# Binder variants against a Clostridium DUF3139 domain-containing protein

The target is a DUF3139 domain-containing protein from Clostridium: MFDKLNKKWITKHKIVTVLIGLCFTQMAVIGYKKYQVYNNVRAYLINTKGYKAQNIKKIKVTHTYLGIILGPSSYPISVVFTDEPNALYQYAGYDKIYQLGVAGKPNEGKDFKYFEKPNVSK

The starting minibinder is: SPRDERRAALAAALAEAVVELKASRNDPEQAYEQRVVYAENTLGFIMDGELDDAQTALDAFRKLL

Predicted starting complex, target first:
């Protein structure tokens, strides 16, 4: 009974089933890549930069198709630190993570604590 | 609803800024990458309904233009 019903459904809706399968595959690939980027940025912050895990409030990995219009698609990253709630730190990359800049505001009377300068020389 | 209006206003402002970004396509490669990333992050915040963060990212994107 169950096999007969399932076979009839697949036969009648082959096109719909194929389209659903392609959408599912695309979502899985994006999800996997987001997960990899999330892990890579977290490792960068903790292991490479030496930040404490409790200071990382939020890591958001974004994927949109806007890159088709503007250039190569990517998985850009936004990070918020617990002690700078109004600062939005912007990272990029996939395997090698790098900071592009910071948006928002630092704590009153302070500089952006987690801002990375390419060359610090005085 | 006010929230839907704010989301639509942010989306419209982003679309305007993206047009301006396309006009700057021949800028130095790193500056262009930074602008694209900020535009993509802004769109991601809009789509997820995180409109305060969307505004913050959009303001930063506009400063890069």
């Amino acid at each position: 009974m169950f096999d007969k019903l399932n076979k009839k459904w697949i036969t009648k809706h082959k096109i719909v089933t194929v389209l659903i399968g392609l959408c599912f595959t695309q979502m899985a690939v994006i999800g996997y890549k987001k997960y990899q980027v999330y892990n890579n940025v977290r490792a960068y912050l903790i292991n490479t930069k030496g930040y404490k895990a409790q200071n990382i409030k939020k890591i958001k990995v974004t994927h949109t198709y806007l890159g088709i219009i503007l250039g190569p698609s990517s998985y850009p990253i936004s990070v918020v630190f617990t002690d700078e709630p109004n600062a939005l730190y912007q990272y990029a990359g996939y395997d090698k993570i790098y900071q592009l800049g910071v948006a928002g505001k630092p704590n009153e009377g302070k500089d952006f604590k987690y801002f990375e300068k390419p060359n610090v020389s005085k | 609803s006010p929230r839907d209006e704010r989301r639509a206003a942010l989306a419209a402002a982003l679309a305007e800024a993206v047009v301006e970004l396309k006009a700057s396509r021949n800028d130095p490669e790193q500056a262009y990458e930074q602008r694209v990333v900020y535009a993509e992050n802004t769109l991601g915040f809009i789509m997820d309904g995180e409109l305060d963060d969307a505004q913050t990212a959009l303001d930063a994107f506009r400063k890069l233009l």

All structures and outcomes described here are computed predictions, untested by experiment.

## The central helix and its flanks

The first mutant changes Y to F at position 38 and E to D at position 40, in the binder's second helix. Y38 lies against target Q90 and hydrogen-bonds to the V102 backbone, while E40 meets target G67, S74 and P76. Predicted affinity comes out far behind that of the starting design, which remains the template for further changes. No reliable bound arrangement emerges, and this mutant alone cannot separate the lost hydroxyl from the shortened acid.

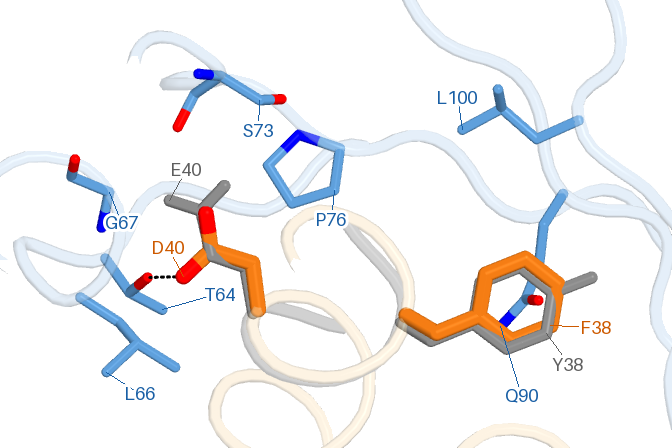
Y to F at position 38 and E to D at position 40, with old side chains gray, new ones orange and target residues, including P76 and Q90, blue. Only one of the repeated predictions is pictured each time, with dashes for its possible hydrogen bonds; the text follows the consensus of the predictions, so the two can differ.

A to Y at position 39 replaces a methyl group that grazes target L66. In predicted binding, this is a large step backward. The mutant has no dependable placement on the target, perhaps because there is no room for a ring here.

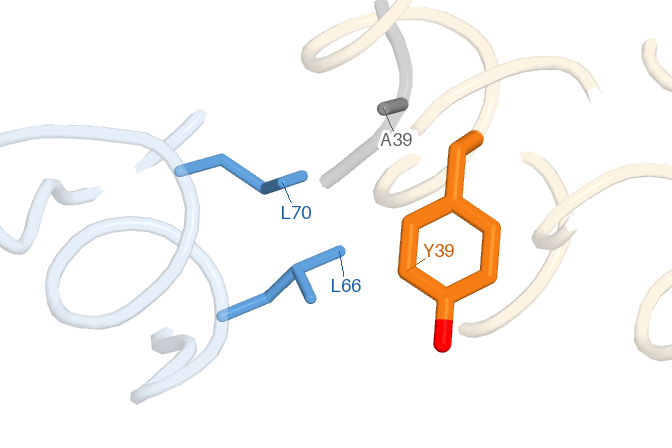
A to Y at position 39, beside target L66 and L70.

Q to Y at position 30 comes with A to G at position 60. Q30 has no lasting target contact, and A60 rests on target A103. The computed effect on binding is favorable, and both changes enter the template. Y30 lies against target L100 and P118 and hydrogen-bonds to the L100 backbone, while G60 scarcely reaches A103. Binder N41 also gains a bond to the target's I77 backbone. The ring plausibly helps by covering nonpolar surface, though neither change is tested alone.

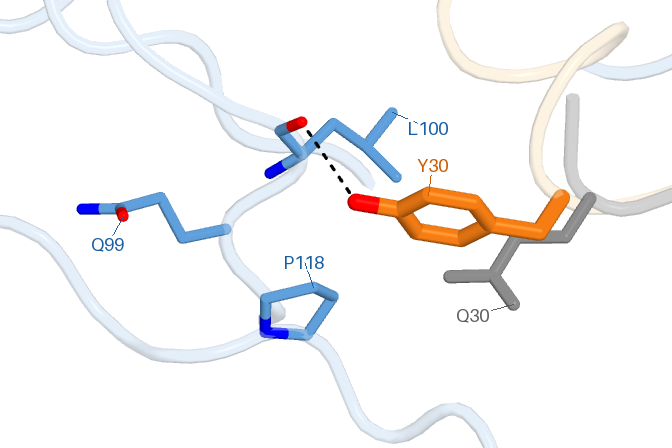
Q to Y at position 30, with target Q99, L100 and P118.

E to A at position 40 removes a side chain that now contacts target L66 and P76 and hydrogen-bonds to T64 and the G67 backbone. Predicted affinity goes down. Alanine touches T64 and P76 but loses L66 and both bonds, suggesting that it fills the site poorly.

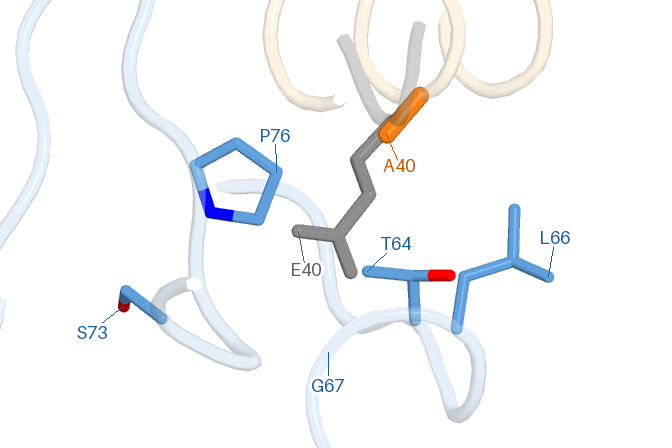
E to A at position 40, with target T64, L66 and P76.

E to L at position 40 replaces the same glutamate with a branched hydrocarbon. Modelled affinity comes out even with the template, which keeps E40. Leucine contacts target T64, L66 and P76 without hydrogen bonds, so nonpolar bulk can apparently stand in for the carboxylate.

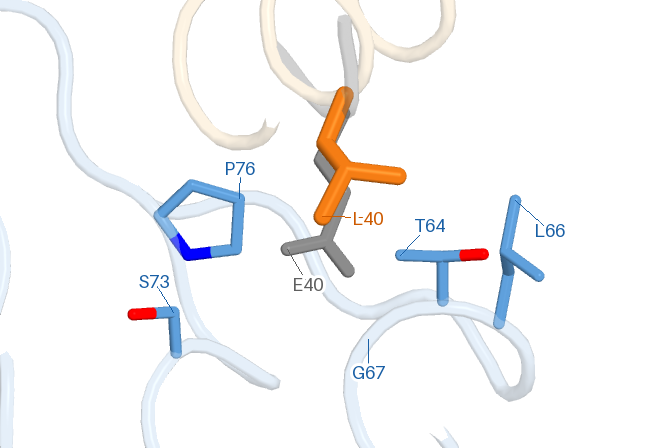
E to L at position 40, near target T64, L66 and P76.

E to S at position 40 puts a small hydroxyl group into that site. In predicted binding, this is a step backward. Serine retains only target P76, and binder V18 and L43 lose target L66. Reach seems to matter more than polarity here.

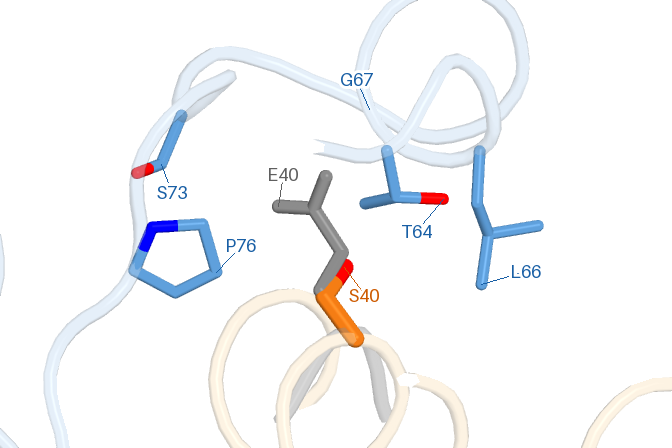
E to S at position 40, near target T64, G67 and P76.

## The target strands around L88 and K58

A to V at position 57 enlarges a third-helix residue that only brushes target L88 and A103. The predicted effect on binding is favorable, and V57 joins the template. Valine sits against L88, probably burying more hydrophobic surface, although binder Y30 loses its hydrogen bond.

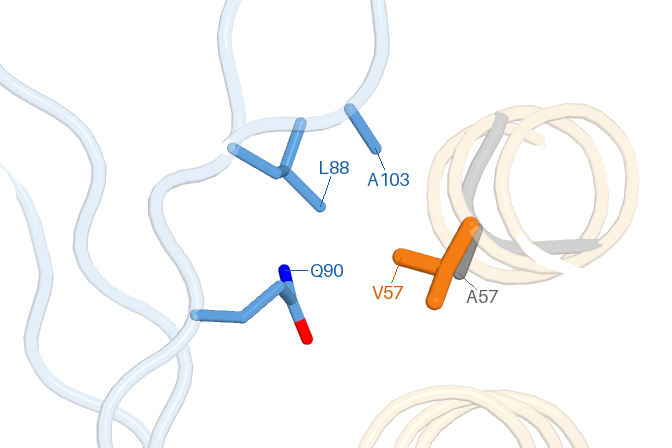
A to V at position 57, with target L88, Q90 and A103.

D to E at position 53 lengthens an acid that pairs with target K58 and touches L88. Computed affinity holds steady, and D53 stays. E53 keeps L88 but loses the salt bridge, while binder E50 gains one to target K60, which may compensate.

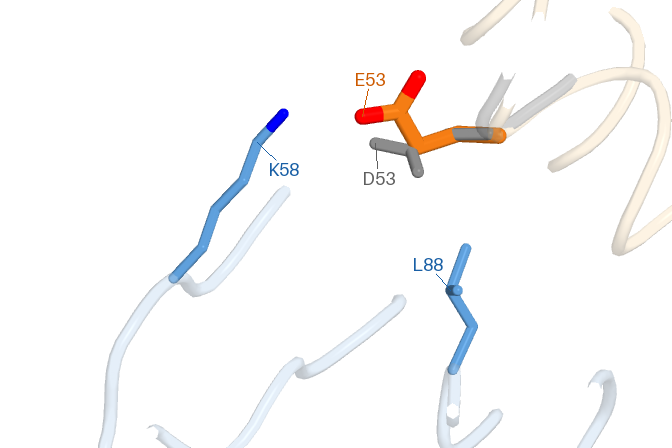
D to E at position 53, with target K58 and L88.

E to S at position 50 removes a loop charge that also pairs with target K58. Predicted affinity comes out even, leaving the template unchanged. Serine hardly reaches K58, while binder R25 and Y30 gain bonds to the target backbone. The exposed salt bridge may be worth little, or its loss may be offset.

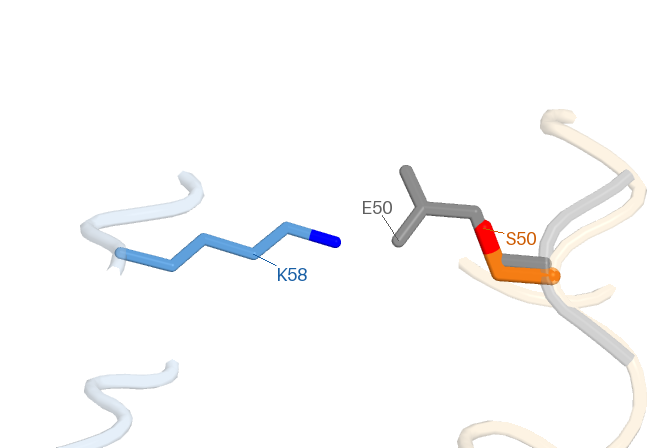
E to S at position 50, beside target K58.

## The binder's outer helices

L to V at position 21 shortens a first-helix side chain resting on target L70. In predicted binding this is an improvement, and V21 is carried forward. Valine still meets L70, binder K22 eases away from it, and binder Y30 regains its bond to target L100. A subtle reseating of the binder may be responsible.

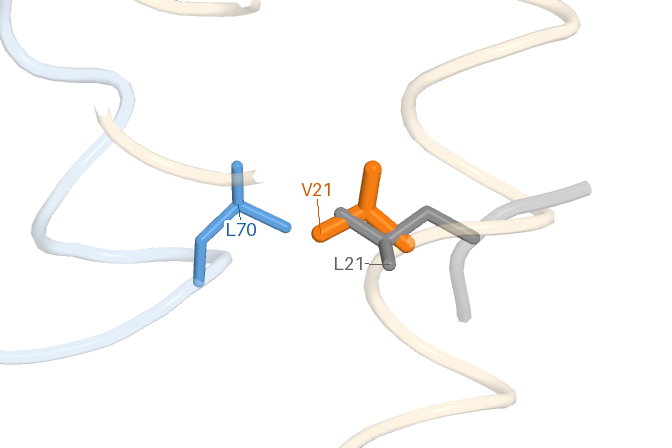
L to V at position 21, beside target L70.

F to L at position 61 alters a third-helix residue with no persistent target contact. The modelled effect on binding is favorable, and L61 enters the template. Leucine makes no lasting contact either, so the interface does not explain the gain.

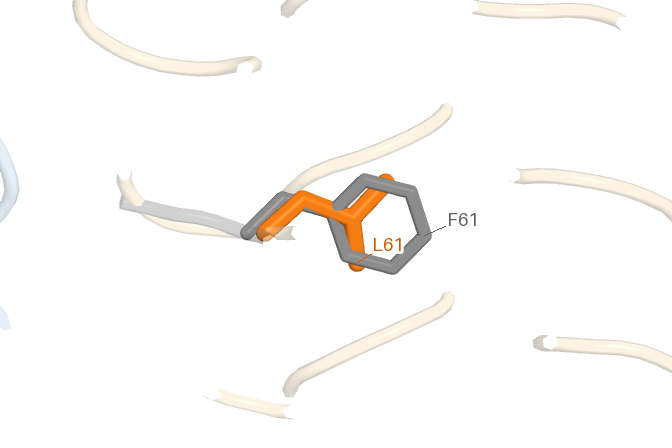
F to L at position 61, with no target residue close enough to draw.

## The central helix and the following loop

Q to Y at position 34 is combined with A to L at position 39. Q34 contacts target L100 and hydrogen-bonds to its backbone, while A39 skims target L66 and L70. Predicted affinity goes down sharply. Y34 touches L100 without the bond, L39 adds no contact, and binder V21 and Y30 lose target L70 and L100, respectively. Added bulk may displace the helix, consistent with tyrosine at position 39, but either change could contribute.

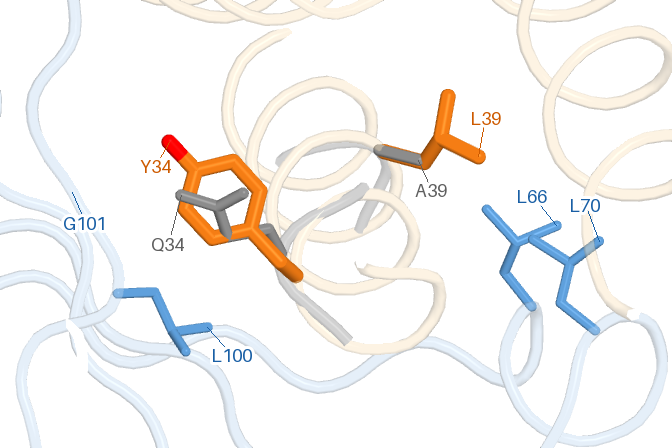
Q to Y at position 34 and A to L at position 39, with target L66, L70 and L100.

Y to N at position 38 accompanies G to Q at position 44. Y38 engages target Q90 and V102, whereas G44 lightly touches target K60, T62 and T64. Computed affinity comes out behind the template. Q44 reaches T62, but N38 barely retains Q90, and binder N41 loses target P76 and I77. Losing the ring is a plausible cost, though crowding by Q44 is also possible.

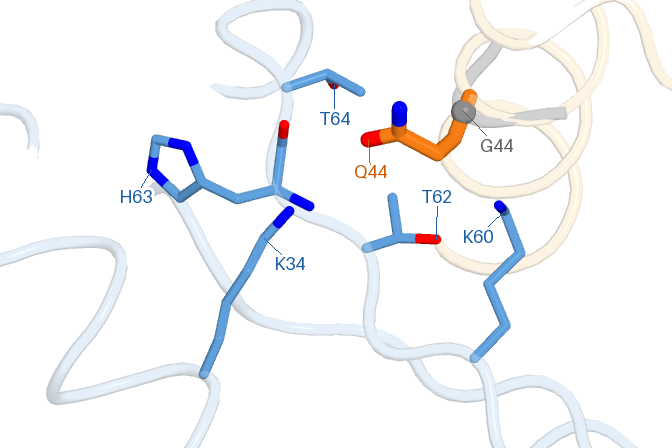
G to Q at position 44, with target K60, T62 and T64.

Y to F at position 38, now alone, removes the hydroxyl that bonds to the target's V102 backbone. In predicted binding it is neither a gain nor a loss, and Y38 stays. Phenylalanine lies across target Q90, G101, V102 and A103, so the ring appears sufficient. The first mutant's loss therefore probably stems from the short D40, or from the combination.

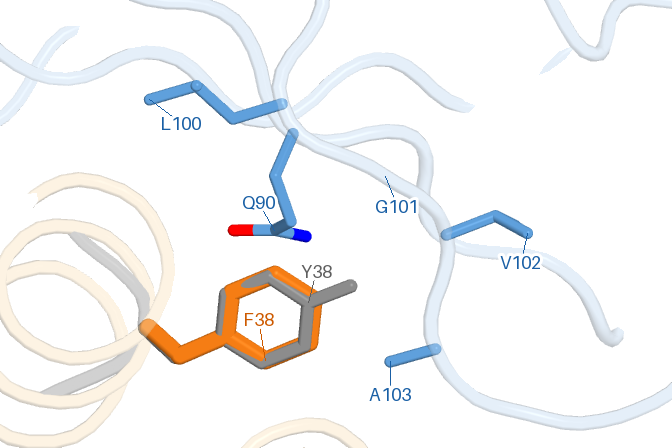
Y to F at position 38, with target Q90, G101, V102 and A103.

F to I at position 45 is paired with E to M at position 50. F45 covers target K60, S78 and L88, and E50 pairs with target K58. The predicted effect on binding is strongly unfavorable. No trustworthy complex results. Since position 50 tolerates serine, suspicion falls on replacing the broad ring with isoleucine, although that change is not isolated.

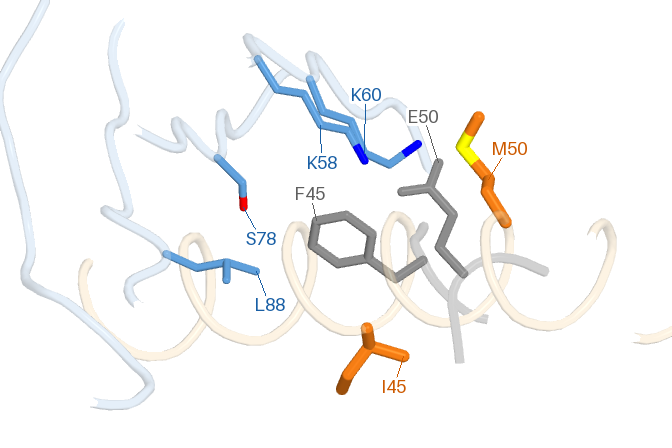
F to I at position 45 and E to M at position 50, laid onto the template's pose beside target K58, K60, S78 and L88.

E to K at position 50 reverses the charge paired with target K58. Modelled affinity holds steady, and E50 is retained. The two lysines now lie close together, and binder D53 also loses its bridge to K58, suggesting that these charge pairs contribute little.

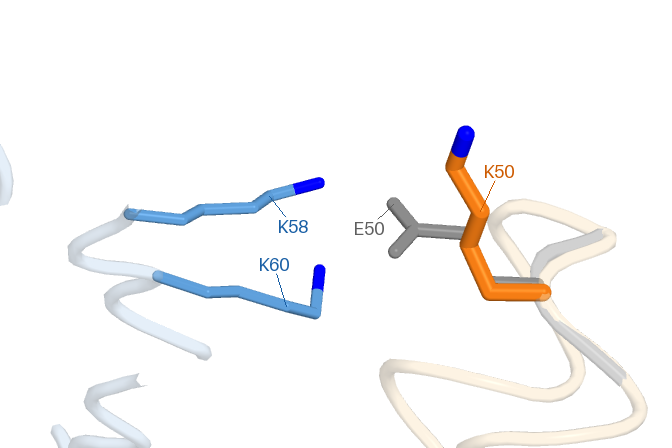
E to K at position 50, with target K58 and K60.

## The surfaces at target L100 and L70

Q to W at position 34 places a large ring where glutamine bonds to the target's L100 backbone. Predicted affinity comes out behind the template. Tryptophan contacts target L100 and G101 without that bond, and binder Y30 loses target P118. Its bulk may disturb this neighbor, one helical turn away.

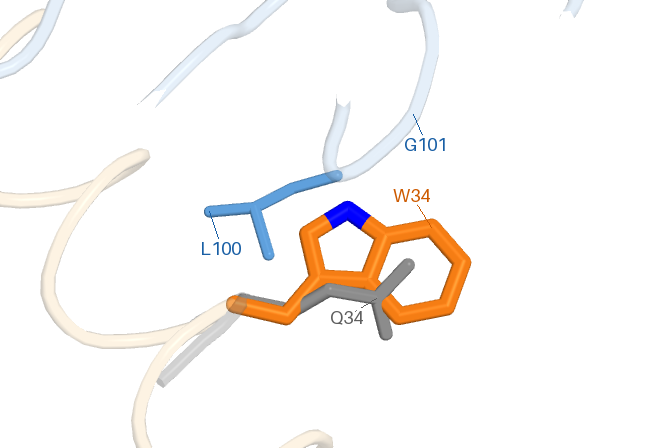
Q to W at position 34, with target L100 and G101.

K to M at position 22 replaces a lysine in marginal contact with target I69 and L70. Predicted binding neither gains nor loses, and K22 stays. Methionine settles against both residues, but these extra nonpolar contacts seem to bring no net benefit.

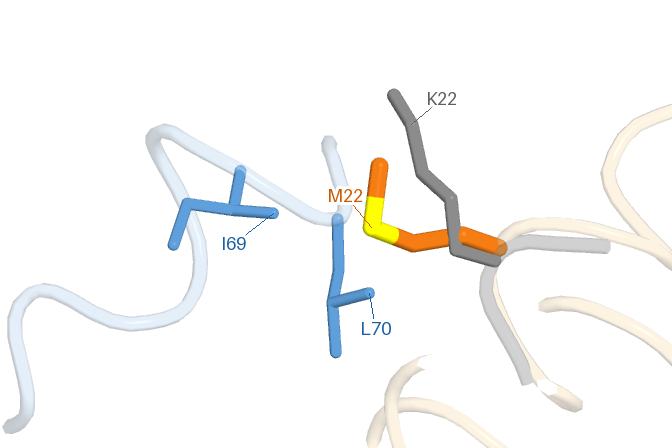
K to M at position 22, with target I69 and L70.

Q to A at position 34 trims away the amide bonded to target L100. Computed binding is essentially unaffected, and Q34 stays. Alanine only grazes L100, so the bond appears dispensable, and the cost of tryptophan more likely reflects its size.

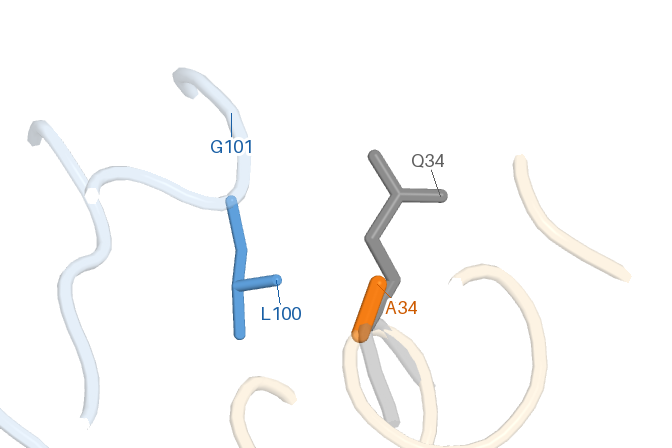
Q to A at position 34, beside target L100 and G101.

## The interface as a whole

The best design carries Q to Y at position 30, A to G at position 60, A to V at position 57, L to V at position 21 and F to L at position 61. It has a confidently modelled interface and ranks far above the starting design in predicted binding.

Its sequence is: SPRDERRAALAAALAEAVVEVKASRNDPEYAYEQRVVYAENTLGFIMDGELDDAQTVLDGLRKLL

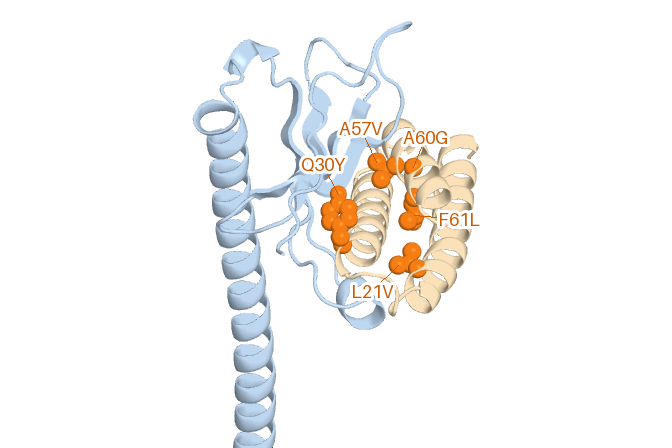
The final complex, with the target pale blue, the binder pale orange and side chains that differ from the start as orange spheres.

The predictions favor a central helix with an aromatic ring at position 38 against target Q90, a side chain with the reach of glutamate or leucine at position 40 against target L66 and P76, and probably phenylalanine at position 45 over target S78 and L88. Binder N41 hydrogen-bonds to target T62, S78 and Q90, and binder V18, Y32 and V36 cover target L70, though none of these positions is varied. Around this core, the models prefer valine at positions 21 and 57, leucine at 61, and tyrosine at 30 together with glycine at 60.

They disfavor short side chains at position 40, large rings at 34 and added bulk at 39. Salt bridges to target K58 and the hydrogen bonds from binder positions 34 and 38 appear individually expendable, so predicted affinity seems to depend more on side chains of fitting size than on any one of these polar contacts.